# Tuning an antibody Fv against an AlpA family regulator

The target is an AlpA family transcriptional regulator from Rhodanobacteraceae.

Target sequence: MTACTEATVGTPAHDRIVSFPELKKDWGIRFSRVHLARLEKAGRFPRRLCLGHGTVGWLTSELAQYLASHAAARSEVAV

Starting Fv, numbered sequentially along each chain: VH: EVQLVESGGGLVQPGGSLRLSCAASGFNVGNYKISWVRQAPGKGLEWVASIVLYINRIDYADSVKGRFTISADTSKNTAYLQMNSLRAEDTAVYYCARESHDLQADDLWGQGTLVTVSS VL: DIQMTQSPSSLSASVGDRVTITCRASQDIYDDLAWYQQKPGKAPKLLIYSASSLYSGVPSRFSGSGSGTDFTLTISSLQPEDFATYYCQQIAAIPFTFGQGTKVEIK

Predicted structure:
Amino acid sequence: MTACTEATVGTPAHDRIVSFPELKKDWGIRFSRVHLARLEKAGRFPRRLCLGHGTVGWLTSELAQYLASHAAARSEVAV
Amino acid sequence: EVQLVESGGGLVQPGGSLRLSCAASGFNVGNYKISWVRQAPGKGLEWVASIVLYINRIDYADSVKGRFTISADTSKNTAYLQMNSLRAEDTAVYYCARESHDLQADDLWGQGTLVTVSS
Amino acid sequence: DIQMTQSPSSLSASVGDRVTITCRASQDIYDDLAWYQQKPGKAPKLLIYSASSLYSGVPSRFSGSGSGTDFTLTISSLQPEDFATYYCQQIAAIPFTFGQGTKVEIK
């Protein structure tokens, strides 16, 4: 009986899981774990994906949309 | 010129359906949290549902979950509340509201649309 | 669900009076609290966000204080246009619950 194959060689189709350390390092999102949890409970941040065995993170596509939307809203206010 | 305008309220029988619209001007609904808040006659405010398109989040109050569906159409710059299986206790003025990114509070409200559920 | 208990449910006051309205959360909501004013037949208007921050265009006689579970809205000198119903709302966790409201009436 074969368990799930976990051989990921390349990047998935333009989406991957971003871990908490990667939020700071690669995305510049410097919220604390506590603040992220609060934002998620308040419906203000993308829901984290839980892959099991303690593996959690956020989709790159949703983080990109999150940042793009904030940038767009800044432009609307400025005008 | 920044505003929200609700429409679609009216009289409906119990078990009926109604669709409310919340048309936005002066900003793009896809970039903000849009909420529906209702107020029964002579009563206080009750949050009903919220949509945050840019993070793919939709949330409902337990009292409406499974019966109401919130959605938004960015091409029409309009949010919607589809209300099915209506009950007498759903009778209220329904407001839509927008939350600014920095405030964590609804800084823009429509004038509301009345929904009456009665035999 | 986080319950918001607002008191008093109504009060009578004269122009010039200092008015204090309290709101208590059933659990810690940090500073994730807003205050709204509503006049009959009108939509609510935002007064205070983040427990103590005054919304743009709101007169400085309005102030908010508190964090955690106990919050207060104060009107330092009541004006004729301030006779309305006031609501607190927590926005720390879904569902976003309101207090029951406080009606401020002219004496």
């Amino acid at each position: 009986m074969t368990a799930c194959t976990e051989a990921t060689v390349g990047t998935p189709a333009h989406d991957r899981i971003v871990s908490f350390p990667e939020l700071k390092k690669d995305w510049g999102i410097r919220f604390s774990r506590v603040h992220l949890a609060r934002l998620e409970k308040a419906g203000r941040f993308p829901r984290r994906l839980c892959l099991g065995h303690g593996t959690v993170g956020w989709l790159t596509s949703e983080l990109a949309q999150y940042l793009a939307s904030h940038a767009a809203a800044r432009s609307e206010v400025a005008v | 010129e920044v505003q929200l305008v609700e429409s679609g309220g009216g009289l409906v029988q119990p078990g009926g359906s109604l669709r409310l619209s919340c048309a936005a001007s002066g900003f793009n609904v896809g970039n903000y949290k849009i909420s529906w808040v209702r107020q029964a006659p002579g009563k206080g405010l009750e949050w009903v549902a919220s949509i945050v398109l840019y993070i793919n989040r939709i949330d409902y109050a337990d009292s409406v979950k499974g019966r109401f569906t919130i959605s938004a159409d960015t091409s029409k710059n309009t949010a919607y509340l589809q209300m099915n299986s209506l009950r007498a206790e759903d009778t209220a003025v329904y407001y839509c509201a927008r939350e600014s990114h920095d405030l964590q509070a609804d800084d823009l409200w429509g004038q509301g649309t009345l929904v009456t559920v009665s035999s | 669900d986080i319950q918001m208990t607002q008191s008093p449910s109504s009060l009578s006051a004269s122009v010039g009076d200092r008015v204090t309205i309290t709101c208590r959360a059933s659990q810690d909501i940090y500073d994730d609290l807003a205050w709204y004013q509503q006049k009959p037949g009108k939509a609510p208007k935002l007064l205070i966000y983040s427990a103590s921050s005054l919304y743009s265009g709101v007169p400085s006689r309005f102030s908010g204080s508190g964090s955690g579970t106990d919050f207060t809205l104060t009107i330092s000198s009541l004006q004729p246009e301030d006779f309305a119903t006031y609501y607190c709302q927590q926005i720390a966790a879904i569902p976003f619950t309101f207090g029951q409201g406080t009606k401020v009436e002219i004496k």

All structures and binding outcomes here are computed predictions, not measurements.

## Design 1: H:N28K

Problem: Binder residues carry H: (heavy) or L: (light); target residues have no prefix. H:N28, in CDR-H1, hydrogen-bonds to E76. How does lysine here alter the interaction?

Solution: The predicted interaction is essentially unaltered, so the start remains the parent sequence, the best so far. The modelled pose is too uncertain to interpret.

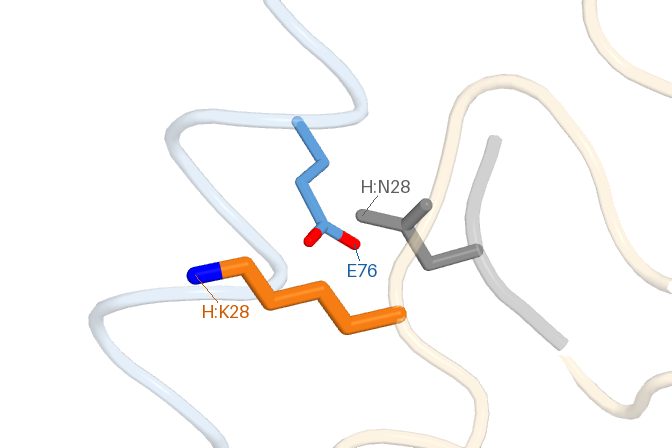
H:N28K near E76, with the old side chain gray, the new one orange and target residues blue. Throughout, dashed lines are the polar contacts of just the one model drawn; the discussion ignores those that don't recur across predictions.

## Design 2: L:I94W

Problem: L:I94, in CDR-L3, makes a backbone-to-backbone hydrogen bond with K41. Is tryptophan here bad news for binding?

Solution: It is predicted to be neither good nor bad, and the parent stays. Again, no reliable pose emerges.

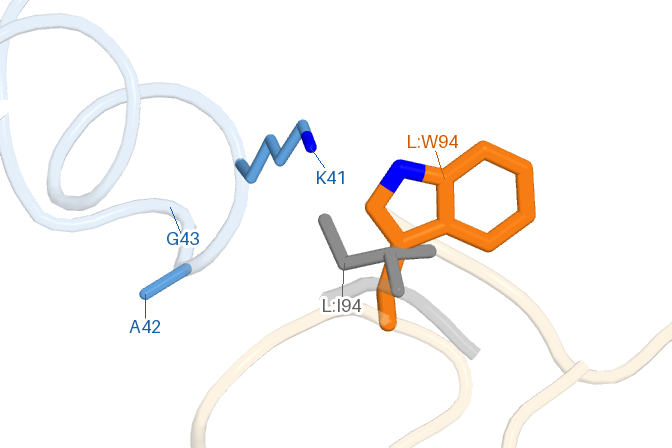
L:I94W beside K41, A42 and G43.

## Design 3: H:K33M/L:I91G

Problem: H:K33, in CDR-H1, sits near the like-charged R44, while L:I91, in CDR-L3, grazes A42 and R44. Do these swaps make the binder less sticky?

Solution: No, it is predicted to be stickier, and both carry forward. H:M33 only brushes the target, the L:G91 backbone hydrogen-bonds to R44, and H:E99 and L:F96 now pack against that arginine. Less repulsion and more room may both help R44 settle.

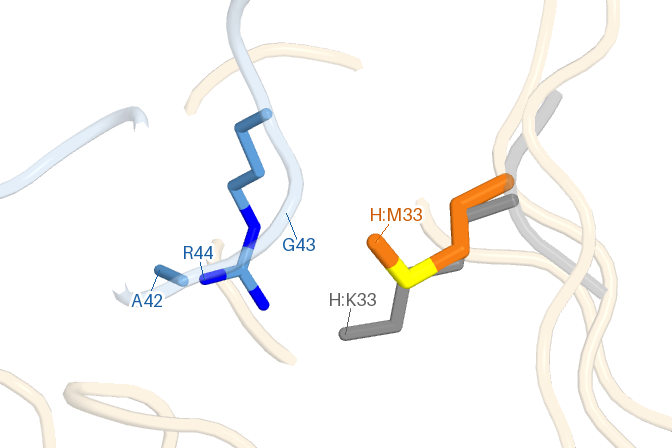
H:K33M beside A42, G43 and R44.

## Design 4: L:I94W

Problem: In the new parent sequence, L:I94 bonds to the K41 backbone and rests on A42. What does tryptophan do now?

Solution: The predicted interaction is enhanced, and the swap is kept. The larger ring adds contact with G43 while the backbone bond holds. H:R57 gains a hydrogen bond to the F45 backbone, though H:D59 loses its salt bridge with R47. Tryptophan may help only once the neighbouring loop is well seated.

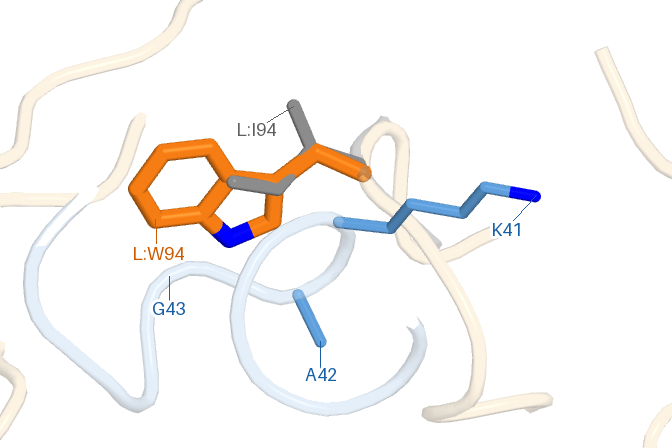
L:I94W beside K41, A42 and G43.

## Design 5: H:I55M/H:D102S

Problem: H:I55, in CDR-H2, lies against R44, F45, P46 and Y66; H:D102, in CDR-H3, has no stable contact. Are these swaps bad news?

Solution: Predicted binding hardly changes, and the parent stays. Methionine keeps all but Y66, and serine remains unengaged. The patch seems to accept another hydrophobic shape.

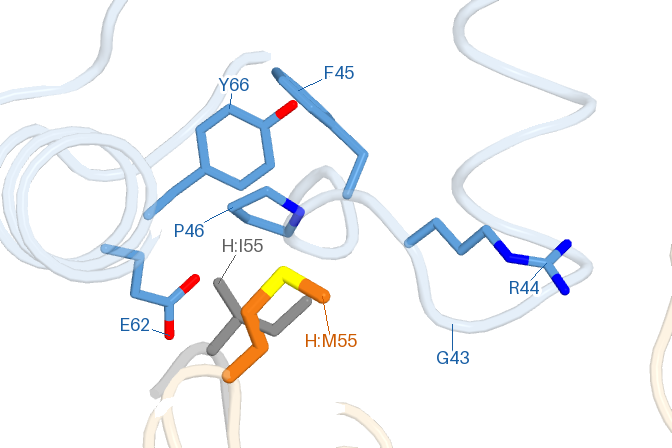
H:I55M among G43, R44, F45, P46, E62 and Y66.

## Design 6: H:I55L/L:F96E

Problem: H:I55 covers the same patch, and L:F96, in CDR-L3, packs against A42 and R44. Does this pair reduce stickiness?

Solution: Yes, the binder is predicted to be less sticky, and both swaps are dropped. Leucine retains isoleucine's contacts, while glutamate trades the ring's packing for a salt bridge with R44. That trade is the likelier cost, since a partly buried charge must shed water, but neither swap is tested alone.

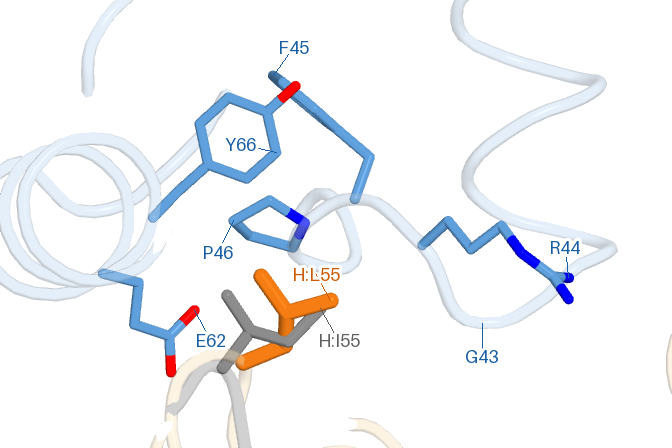
H:I55L among G43, R44, F45, P46, E62 and Y66.

## Design 7: H:Y32H/L:A93Y

Problem: H:Y32, in CDR-H1, touches A73 and hydrogen-bonds to E76; L:A93, in CDR-L3, skims K41 and A42. How do these swaps alter the interaction?

Solution: The predicted interaction is diminished, so the parent stays. The smaller histidine keeps E76 but loses A73, and L:Y93 leans on K41. Either lost packing or added bulk could be responsible.

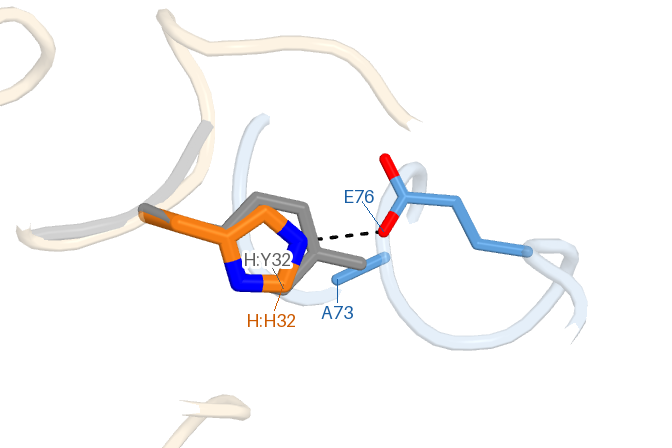
H:Y32H beside A73 and E76.

## Design 8: H:N28T/H:D102N/H:Q104Y

Problem: H:N28 hydrogen-bonds to E76. In CDR-H3, H:D102 has no lasting partner and H:Q104 rests on R44. Is this trio bad news?

Solution: No, it is predicted to be good news, and all three join the parent sequence. H:T28 adds a backbone hydrogen bond to E76, H:N102 stays unengaged, and H:Y104 reaches L39 as well as R44. Aromatic rings suit arginine's flat end, but the credit cannot be divided.

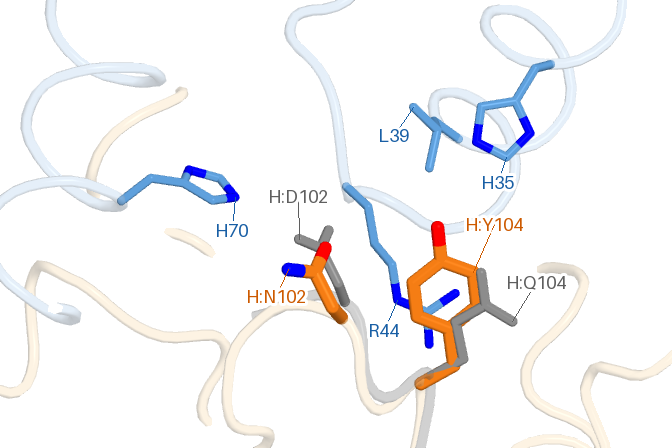
H:Q104Y/H:D102N with H35, L39, R44 and H70.

## Design 9: H:I55V

Problem: H:I55 still contacts R44, F45, P46 and Y66. Does the shorter valine make the binder less sticky?

Solution: No, it is predicted to be about equally sticky, and the parent stays. Valine gives up R44 and H:Y104 loses L39, while the H:L53 backbone gains a hydrogen bond to Q65. These changes may cancel.

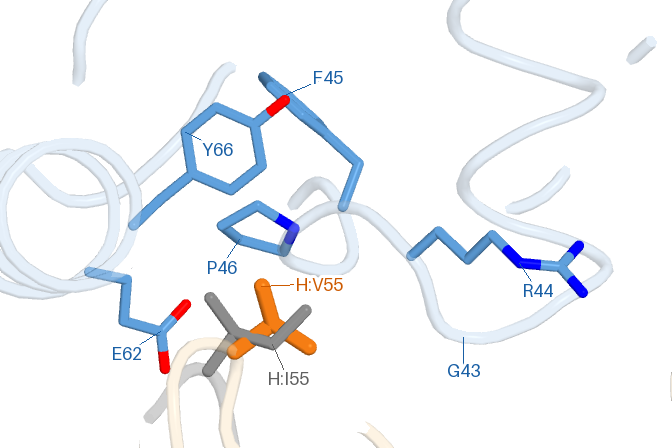
H:I55V among G43, R44, F45, P46, E62 and Y66.

## Design 10: L:D32E/L:S56E

Problem: L:D32, in CDR-L1, forms a salt bridge with R38; L:S56, in CDR-L2, grazes V79. What do two glutamates do to the interaction?

Solution: They leave it much the same in the prediction, and neither is kept. L:E32 preserves the bridge and L:E56 finds no steady partner. R38 seems to accept either acid.

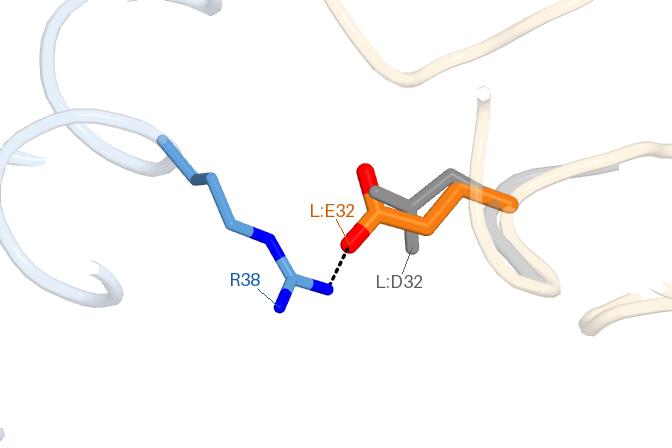
L:D32E beside R38.

## Design 11: H:N31Y

Problem: H:N31, in CDR-H1, lies against S69. Is tyrosine here bad news?

Solution: It is neither good nor bad for predicted binding, so the parent stays. The ring extends to A72, but H:Y104 loses L39. Extra coverage of this helix apparently adds little.

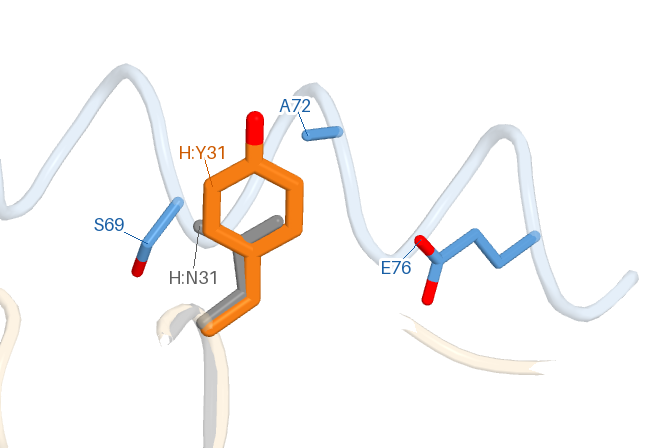
H:N31Y near S69, A72 and E76.

## Design 12: L:G91W

Problem: L:G91 hydrogen-bonds to R44 through its backbone. Does tryptophan here reduce stickiness?

Solution: Yes, the binder is predicted to be far less sticky, and the swap is dropped. The hydrogen bond disappears, the ring only brushes A42 and R44, and heavy-chain packing on L39, S69 and A73 shifts or vanishes. Bulk here probably crowds R44 and disturbs the wider fit.

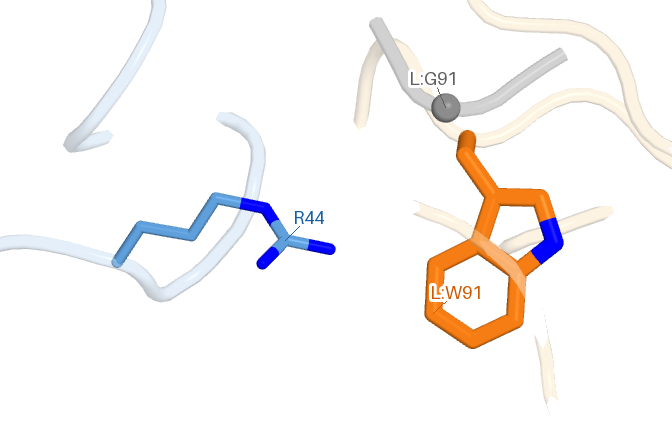
L:G91W beside R44.

## Design 13: H:Y54L

Problem: H:Y54, in CDR-H2, packs against Y66 and S69. How does leucine alter the interaction?

Solution: The predicted interaction is diminished, and the parent stays. Leucine touches Q65 instead, and neighbouring H:I55 slips off R44. A flat ring probably covers this helix face better than a branched chain.

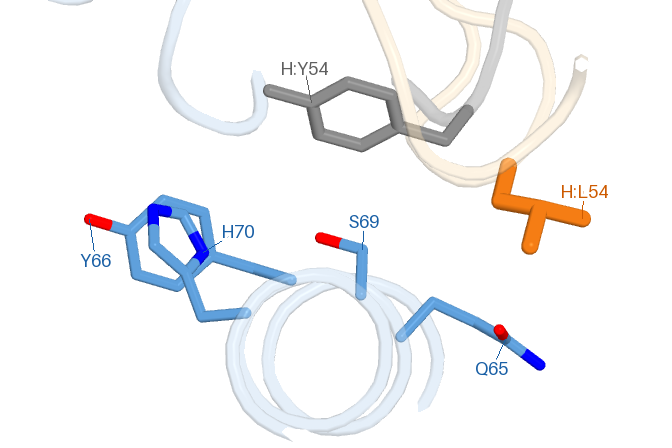
H:Y54L near Q65, Y66, S69 and H70.

## Design 14: H:N102D/L:G91I/L:W94I

Problem: H:N102 has no steady contact, L:G91 bonds to R44, and L:W94 bonds to K41 while covering A42 and G43. Is restoring the starting residues bad news?

Solution: Yes, predicted binding is much worse, so the parent stays. Both backbone bonds survive, but L:I94 loses G43 and L:F96 leaves R44. Looser packing around this loop is a plausible cause, and the regained H:D59 bridge to R47 does not compensate.

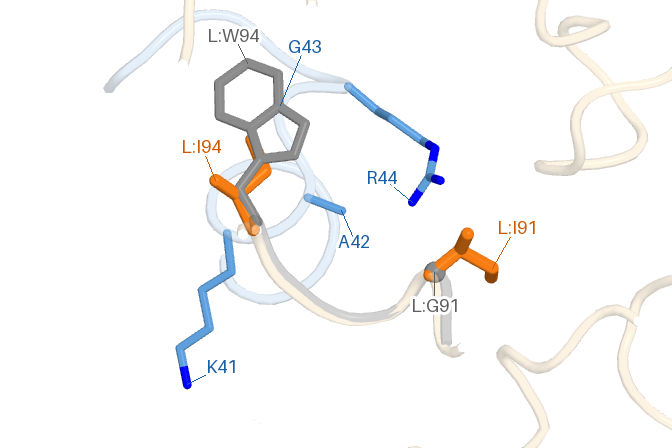
L:W94I/L:G91I with K41, A42, G43 and R44.

## Design 15: H:M33K/L:G91T/L:W94I

Problem: H:M33 brushes A42, G43 and R44, while L:G91 and L:W94 hold the same loop. Do these swaps make the binder less sticky?

Solution: Yes, far less sticky in the prediction, and none is kept. H:K33 hydrogen-bonds to the A42 backbone but puts positive charge beside R44. L:T91 keeps its backbone bond, yet L:I94 again loses G43 and L:F96 leaves R44. Repulsion and poorer packing may both contribute.

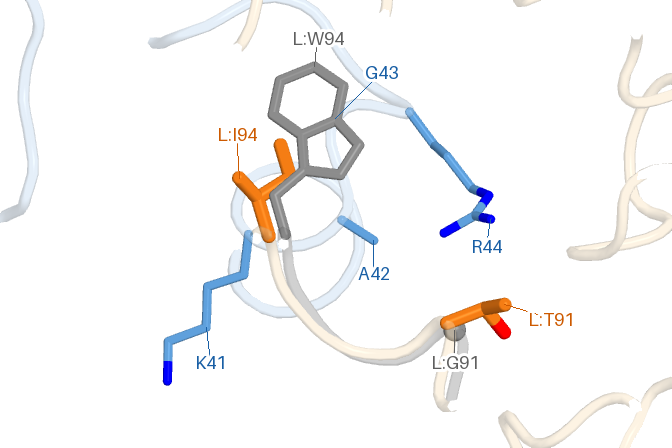
L:W94I/L:G91T with K41, A42, G43 and R44.

## Design 16: H:I55V/H:H101K/L:D31S

Problem: H:I55 contacts R44, F45, P46 and Y66. H:H101, in CDR-H3, hydrogen-bonds and packs with H70, and L:D31, in CDR-L1, grazes R38. How does this trio alter the interaction?

Solution: The predicted interaction is enhanced, and all three carry forward. H:K101 stretches across H70 and A73 and hydrogen-bonds to S69, while L:S31 has no stable contact. With valine, R44 contact again goes and H:L53 bonds to Q65. Valine alone was neutral, so lysine's reach is a plausible but unisolated contributor.

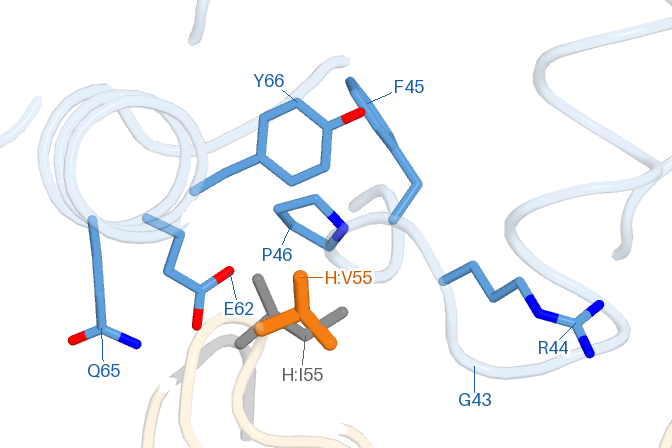
H:I55V among G43, R44, F45, P46, E62, Q65 and Y66.

## Design 17: H:R57K/H:Y104K/L:Y30E

Problem: H:R57, in CDR-H2, hydrogen-bonds to the E40 and F45 backbones and touches G43 and R47. H:Y104 rests on R44, and L:Y30, in CDR-L1, on R38. Are these swaps bad news?

Solution: Yes, predicted binding weakens, and the parent stays. H:K57 loses both backbone bonds, H:K104 lays a positive side chain on R44, and L:E30 forms a salt bridge with R38. Losing arginine's forked hydrogen-bonding group may outweigh that bridge, though any of the three could contribute.

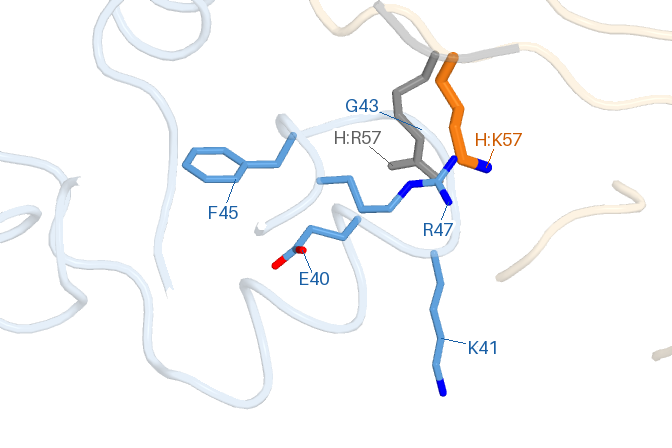
H:R57K near E40, K41, G43, F45 and R47.

## Design 18: H:Y54F

Problem: H:Y54 packs against Y66 and S69, and its backbone bonds to Q65. Does removing its hydroxyl reduce stickiness?

Solution: No, the binder is predicted to be about equally sticky, and the parent stays. Phenylalanine keeps all three contacts, though distant ones with V79 fade. Given leucine's result, the ring appears to matter more than the hydroxyl.

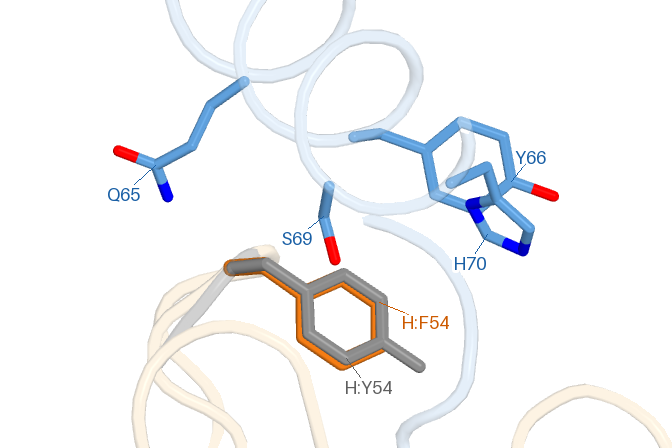
H:Y54F near Q65, Y66, S69 and H70.

## What the predictions favor

The best overall is design 16, which differs from the start by H:N28T/H:K33M/H:I55V/H:H101K/H:D102N/H:Q104Y and L:D31S/L:I91G/L:I94W. It is predicted to bind far better, with moderate confidence in the modelled interface.

Final sequence: VH: EVQLVESGGGLVQPGGSLRLSCAASGFTVGNYMISWVRQAPGKGLEWVASIVLYVNRIDYADSVKGRFTISADTSKNTAYLQMNSLRAEDTAVYYCARESKNLYADDLWGQGTLVTVSS VL: DIQMTQSPSSLSASVGDRVTITCRASQDIYSDLAWYQQKPGKAPKLLIYSASSLYSGVPSRFSGSGSGTDFTLTISSLQPEDFATYYCQQGAAWPFTFGQGTKVEIK

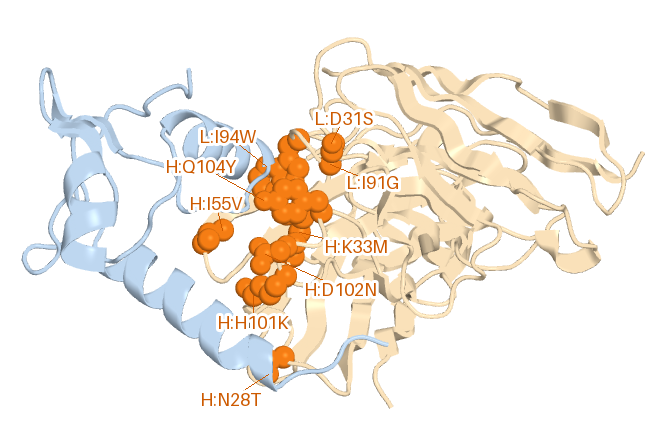
The final complex, with the target pale blue, the binder pale orange and side chains that differ from the start as orange spheres.

The predictions favor a close fit around the target's K41 to R44 stretch: glycine at L:91, tryptophan at L:94, phenylalanine at L:96 and uncharged methionine at H:33. R44 pairs with H:E99 and rests against H:Y104, while arginine at H:57 holds the nearby backbone.

Along the Q65 to A73 helix, they favor an aromatic ring at H:54 and a modest hydrophobic residue at H:55, with H:K101 spanning S69 to A73. At the edges, H:T28 and H:Y32 hydrogen-bond to E76, and either acid at L:32 serves R38.

They argue against bulk at L:91 and against losing the H:54 ring. Less certainly, because these swaps came in groups, they discourage lysine beside R44 and trading aromatic packing for salt bridges.